User: How can a nanobody grip a site where greasy helix side chains sit among charged residues and loop backbone that needs hydrogen-bond partners? The target is a winged helix DNA-binding domain-containing protein from Pseudomonadota, possibly just one domain of it.

Target: MDEIIHQSLRLKIMATLAATPDEAVEFKRLRSVTQATDGNLGRQLQTLAEAGYIELIKDYANNRPRTRALLTPKGAKAFADHVAYLDALLRP

Starting nanobody: QVQLVESGGALVQPGGSLRLSCAASGFTDPGLAMRWYRQAPGKEREWVAGILEENGRTKYEDSVKGRFTISRDDARNTVYLQMNSLKPEDTAVYYCAKVVLLPSGELYEYWGQGTQVTVSS

Reply: It needs both nonpolar and polar contacts. Initially, binder L32 and A33 meet target L89, while W47, L52 and K59 gather around target L90. Binder R35 and W47 hydrogen-bond to the target's C-terminal backbone, and R57 forms a salt bridge with target D87. Numbering is sequential along each chain, with no antibody scheme. All structures and outcomes here are computed predictions, not measurements.

User: What does V99→L do in the binder's CDR3?

Reply: Predicted affinity is lower. V99 has no stable contact with the target, and the leucine variant cannot be placed reliably, so the contacts leave this loss unexplained.

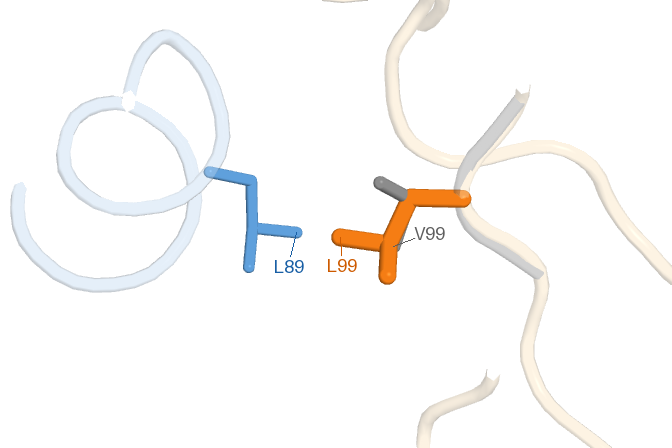
V99→L is overlaid on the earlier pose near target L89, with the old side chain gray, the new one orange and target residues blue. Here and below, any dashes link polar atoms that lie close in one sampled model; some don't hold up in repeat predictions, and the text doesn't count them.

User: And T58→I, in CDR2?

Reply: This variant is less likely to bind than the start, by the model. T58 only grazes target L90, and with isoleucine the binding position is uncertain. The threonine hydroxyl may help support the nanobody's own structure.

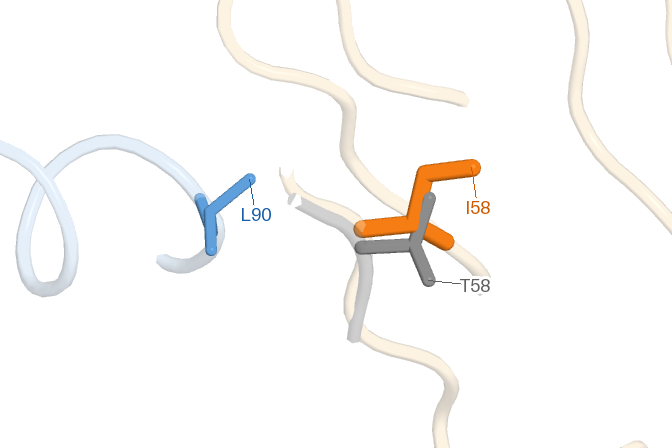
T58→I is shown with target L90.

User: What about G50→W, L52→I and K59→N together in CDR2?

Reply: They bring a large predicted loss. All three original residues lie by target L90, glycine only marginally, and L52 also meets target L86. No dependable complex emerges. Tryptophan may crowd the space around that target leucine pair, but the changes cannot be judged separately.

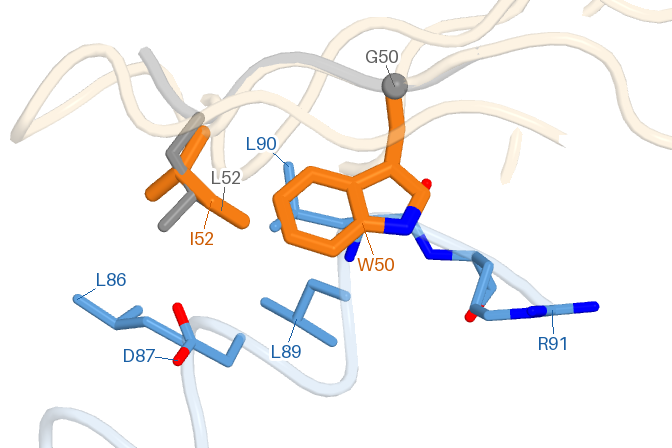
L52→I and G50→W are overlaid on the earlier pose near target L86, D87, L89, L90 and R91.

User: How does R35→L fare in CDR1?

Reply: Predicted affinity is much lower. R35 hydrogen-bonds to the backbone of target L89 and R91 and rests against target R91 and P92. A leucine side chain cannot make those bonds, which may be why the variant has no clear placement.

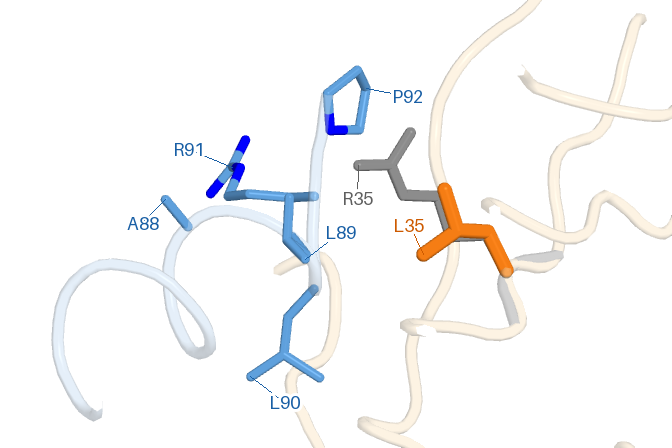
R35→L is superimposed on the earlier pose beside target A88 through P92.

User: What happens with R57→L in CDR2?

Reply: It is a predicted loss. R57 touches target L90 and pairs with target D87, whereas the variant's position is unresolved. Leucine could suit the nonpolar neighbor but offers the aspartate no opposite charge, a plausible cost.

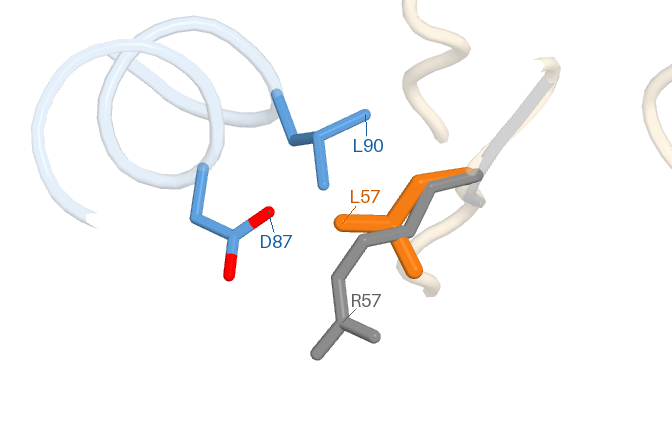
R57→L is overlaid on the earlier pose with target D87 and L90.

User: And R35→M?

Reply: By the model, it is far less likely to bind, and the start remains the best design so far. No reliable arrangement replaces arginine's backbone bonds. Methionine is long and flexible, so reach without hydrogen-bond donors seems insufficient here.

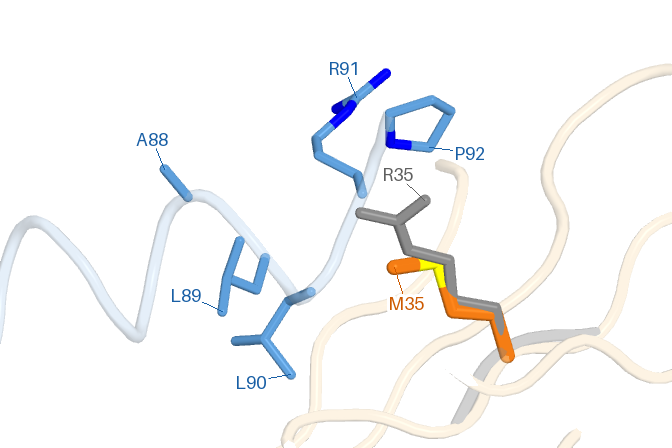
R35→M is superimposed on the earlier pose beside target A88 through P92.

User: What do G50→F, L52→V and K59→L do together?

Reply: Predicted affinity falls sharply. The original contacts around target L86 and L90 give way to an uncertain complex. A ring replacing glycine might obstruct the fit, while valine shortens a contacting side chain and leucine removes a charge. Any of these could contribute.

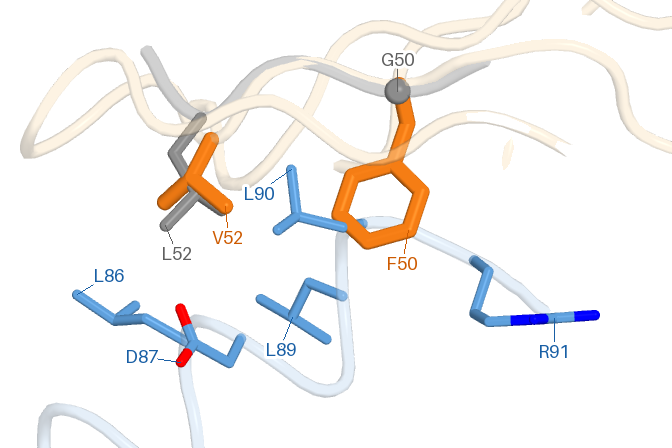
L52→V and G50→F are overlaid on the earlier pose near target L86, D87, L89, L90 and R91.

User: How about E54→I in CDR2, with V99→L and L107→E in CDR3?

Reply: This is a predicted gain and becomes the best design so far. The nanobody shifts. Where E54 met target L11, I54 lies against nonpolar target A15, F79 and L86. L99 reaches target L89. L107 only skimmed the surface, but E107 hydrogen-bonds to target H6 and Y85 and contacts target L89.

Binder K59 also gains a salt bridge to target D87, though R35 loses its bond to target R91. Better matching of polar and nonpolar groups may explain the gain, but no single change can take credit. V99→L was unfavorable alone, so its surroundings may matter.

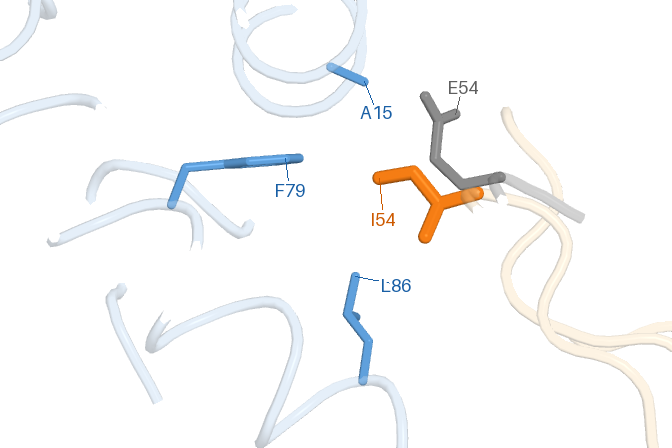
E54→I is shown with target A15, F79 and L86, the old binder overlaid on the new pose.

User: From that design, what about L99→V, L102→K and E107→V, all in CDR3?

Reply: Predicted affinity is lower. Position 99 still contacts target L89, and position 102 still just brushes target S8. The clearest difference is that V107 cannot keep glutamate's hydrogen bonds to target H6 and Y85, a likely contributor that this variant does not isolate.

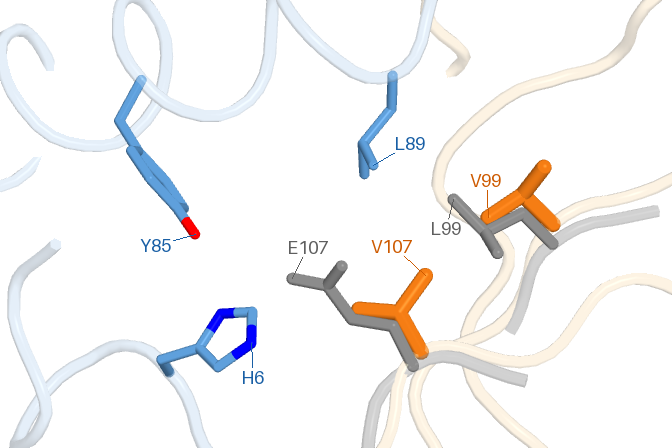
E107→V and L99→V are shown with target H6, Y85 and L89.

User: And G50→L and R57→K in CDR2, with P103→Y in CDR3?

Reply: The model makes binding much less likely. K57 preserves the salt bridge to target D87 but loses arginine's contact with target L90. L50 and Y103, like their predecessors, hardly engage the target. Binder R35 loses its bond to target L89 and its contact with target P92, so the combination may disturb the hold on the tail, despite new contacts elsewhere.

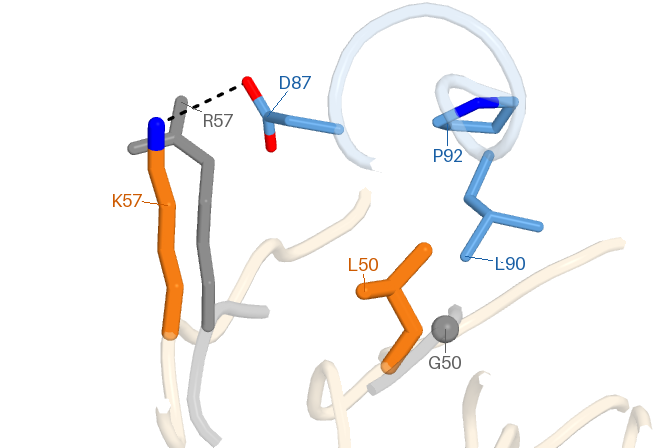
R57→K and G50→L are shown with target D87, L90 and P92.

User: What comes of R35→W, K59→V and E107→S, one in each CDR?

Reply: A large predicted loss follows. The replaced residues supplied, respectively, a backbone bond to target L89, a salt bridge to target D87, and hydrogen bonds to target H6 and Y85. The variant has no trustworthy placement, perhaps because several polar anchors are disrupted at once.

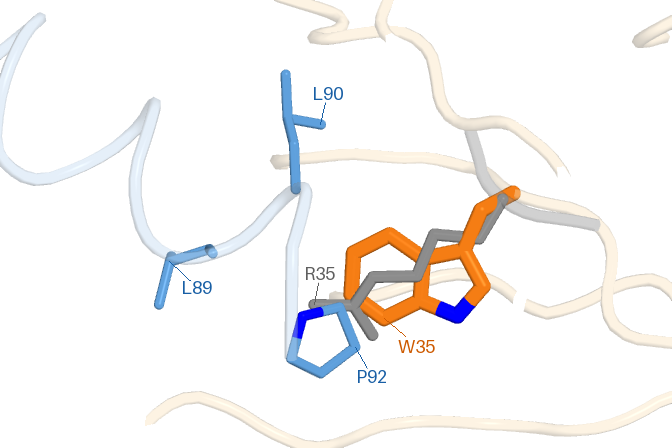
R35→W is shown with target L89, L90 and P92.

User: What does E106→A do in CDR3?

Reply: Predicted affinity is higher, so this change joins the best design so far. Neither residue contacts the target consistently, but the nanobody repositions. Binder A33 and L52 gain contact with target L89, and R35 adds a backbone bond to target A88. Binder P30 leaves target S8, and I54 moves from target A15 and F79 to target H6, Q7, S8 and L11. The effect appears indirect, perhaps through the loop's shape or charge.

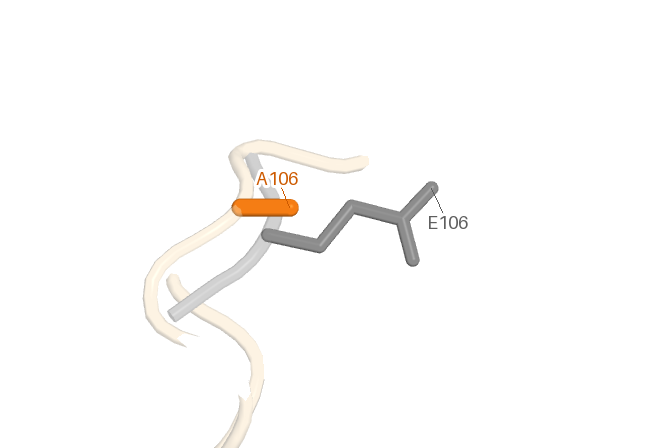
E106→A is shown with the old binder overlaid on the new pose and no target residue near enough to draw.

User: On that background, how do L32→F in CDR1 and R57→Y and T58→V in CDR2 fare?

Reply: They lower predicted affinity greatly. F32 keeps target L89 and adds target L86, but Y57 gives up the salt bridge to target D87, and position 58 stays peripheral. The binder also shifts, losing R35's bond to target A88. Either the missing charge or the added bulk could be responsible.

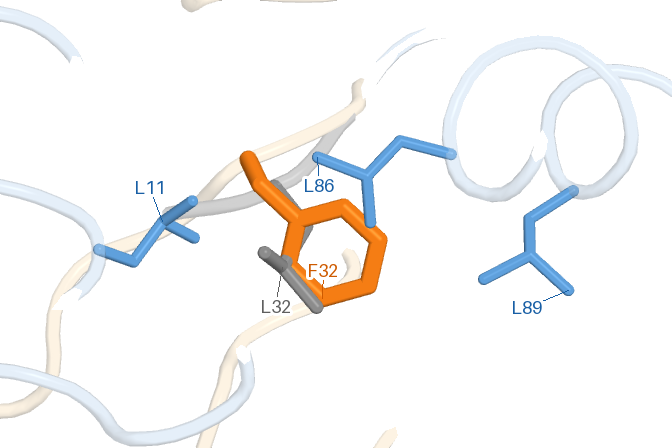
L32→F is shown with target L11, L86 and L89, the old binder overlaid on the new pose.

User: What about I54→F alone?

Reply: It is far less likely to bind, by the model. Phenylalanine keeps target L11 but trades target H6, Q7 and S8 for F79 and L86. Binder A33 and L52 lose target L89, and R35 loses its bond to target A88. The ring seems to find nonpolar partners at the expense of the wider fit.

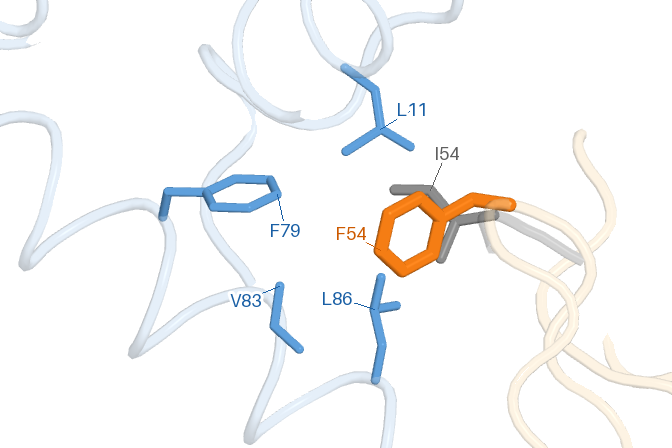
I54→F is shown with target L11, F79, V83 and L86, the old binder overlaid on the new pose.

User: And I54→E, restoring the starting residue?

Reply: That gives a large predicted loss. Glutamate contacts only target F79, replacing isoleucine's contacts near the target's N-terminus. A carboxylate is probably a poor match for that aromatic surface. Together with the phenylalanine variant, this suggests that both size and nonpolar character matter.

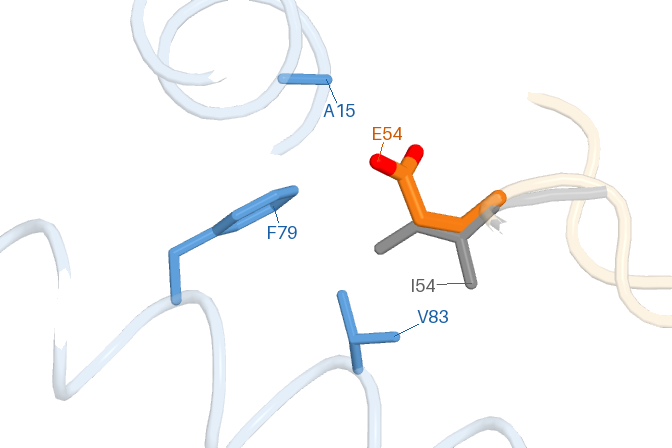
I54→E is shown with target A15, F79 and V83, the old binder overlaid on the new pose.

User: What does E107→V do by itself?

Reply: Predicted affinity is much lower. E107 lies against target Y85 and hydrogen-bonds to it, whereas valine only grazes target H6 and L89. The binder moves, and R35's bond to target A88 disappears. Glutamate's bond to the tyrosine may help set the orientation of the whole interface.

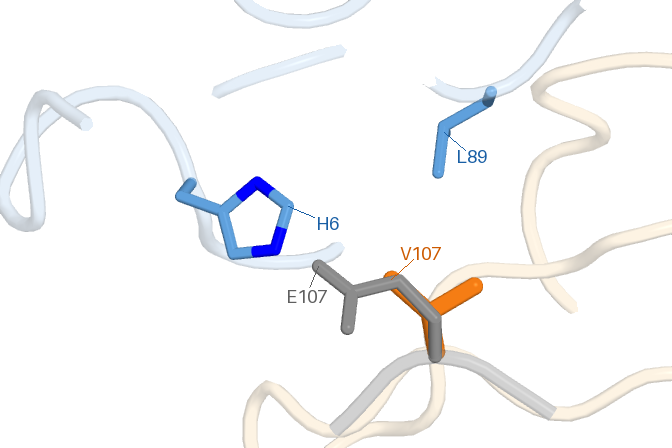
E107→V is shown with target H6 and L89, the old binder overlaid on the new pose.

User: And L99→V by itself?

Reply: The result is a large predicted loss. Leucine reaches target L89, but the shorter valine makes no lasting contact. As the binder shifts, L52 also loses target L89, and R35 its bond to target A88. Leucine was unfavorable in the starting design, so its extra reach apparently helps only once other changes bring it into position.

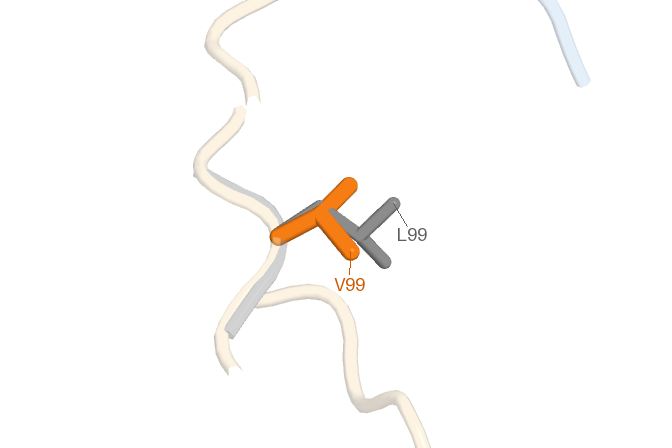
L99→V is shown with the old binder overlaid on the new pose and no target residue near enough to draw.

User: Which design comes out best overall?

Reply: The one carrying E54→I, V99→L, E106→A and L107→E. Its predicted affinity is far higher than the start's, and its interface is modelled with confidence.

Final nanobody: QVQLVESGGALVQPGGSLRLSCAASGFTDPGLAMRWYRQAPGKEREWVAGILEINGRTKYEDSVKGRFTISRDDARNTVYLQMNSLKPEDTAVYYCAKLVLLPSGAEYEYWGQGTQVTVSS

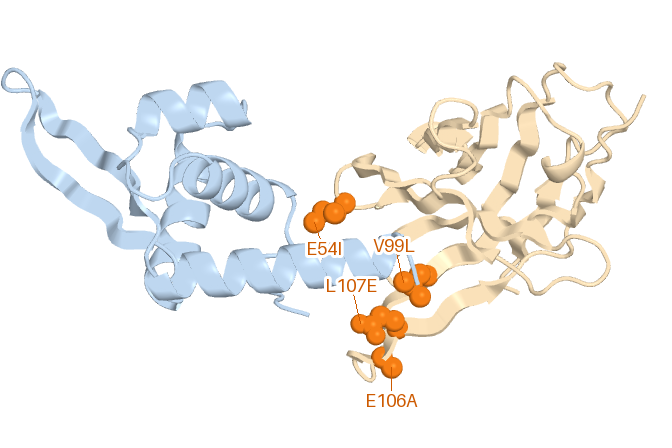
The whole final complex shows the target in pale blue, the binder in pale orange and the side chains that differ from the start as orange spheres.

User: So what does this target want from a binder?

Reply: The predictions favor nonpolar cover for target L86, L89 and L90, bordered by polar anchors. Binder L32, A33, L52 and L99 supply that cover with framework W47, while framework Y37 meets target P92. The tail's backbone takes hydrogen bonds from binder R35 and W47, target D87 pairs with the positive R57 and K59, and target Y85 suits an acceptor such as E107.

They also favor a medium-sized aliphatic residue at binder position 54, alanine over glutamate at 106, and leucine at 99 when the other changes accompany it. They disfavor nonpolar replacements at 35, 57 and 107, phenylalanine or glutamate at 54, and isoleucine at 58. Bulk at binder G50 also looks risky, although that evidence comes only from combined changes.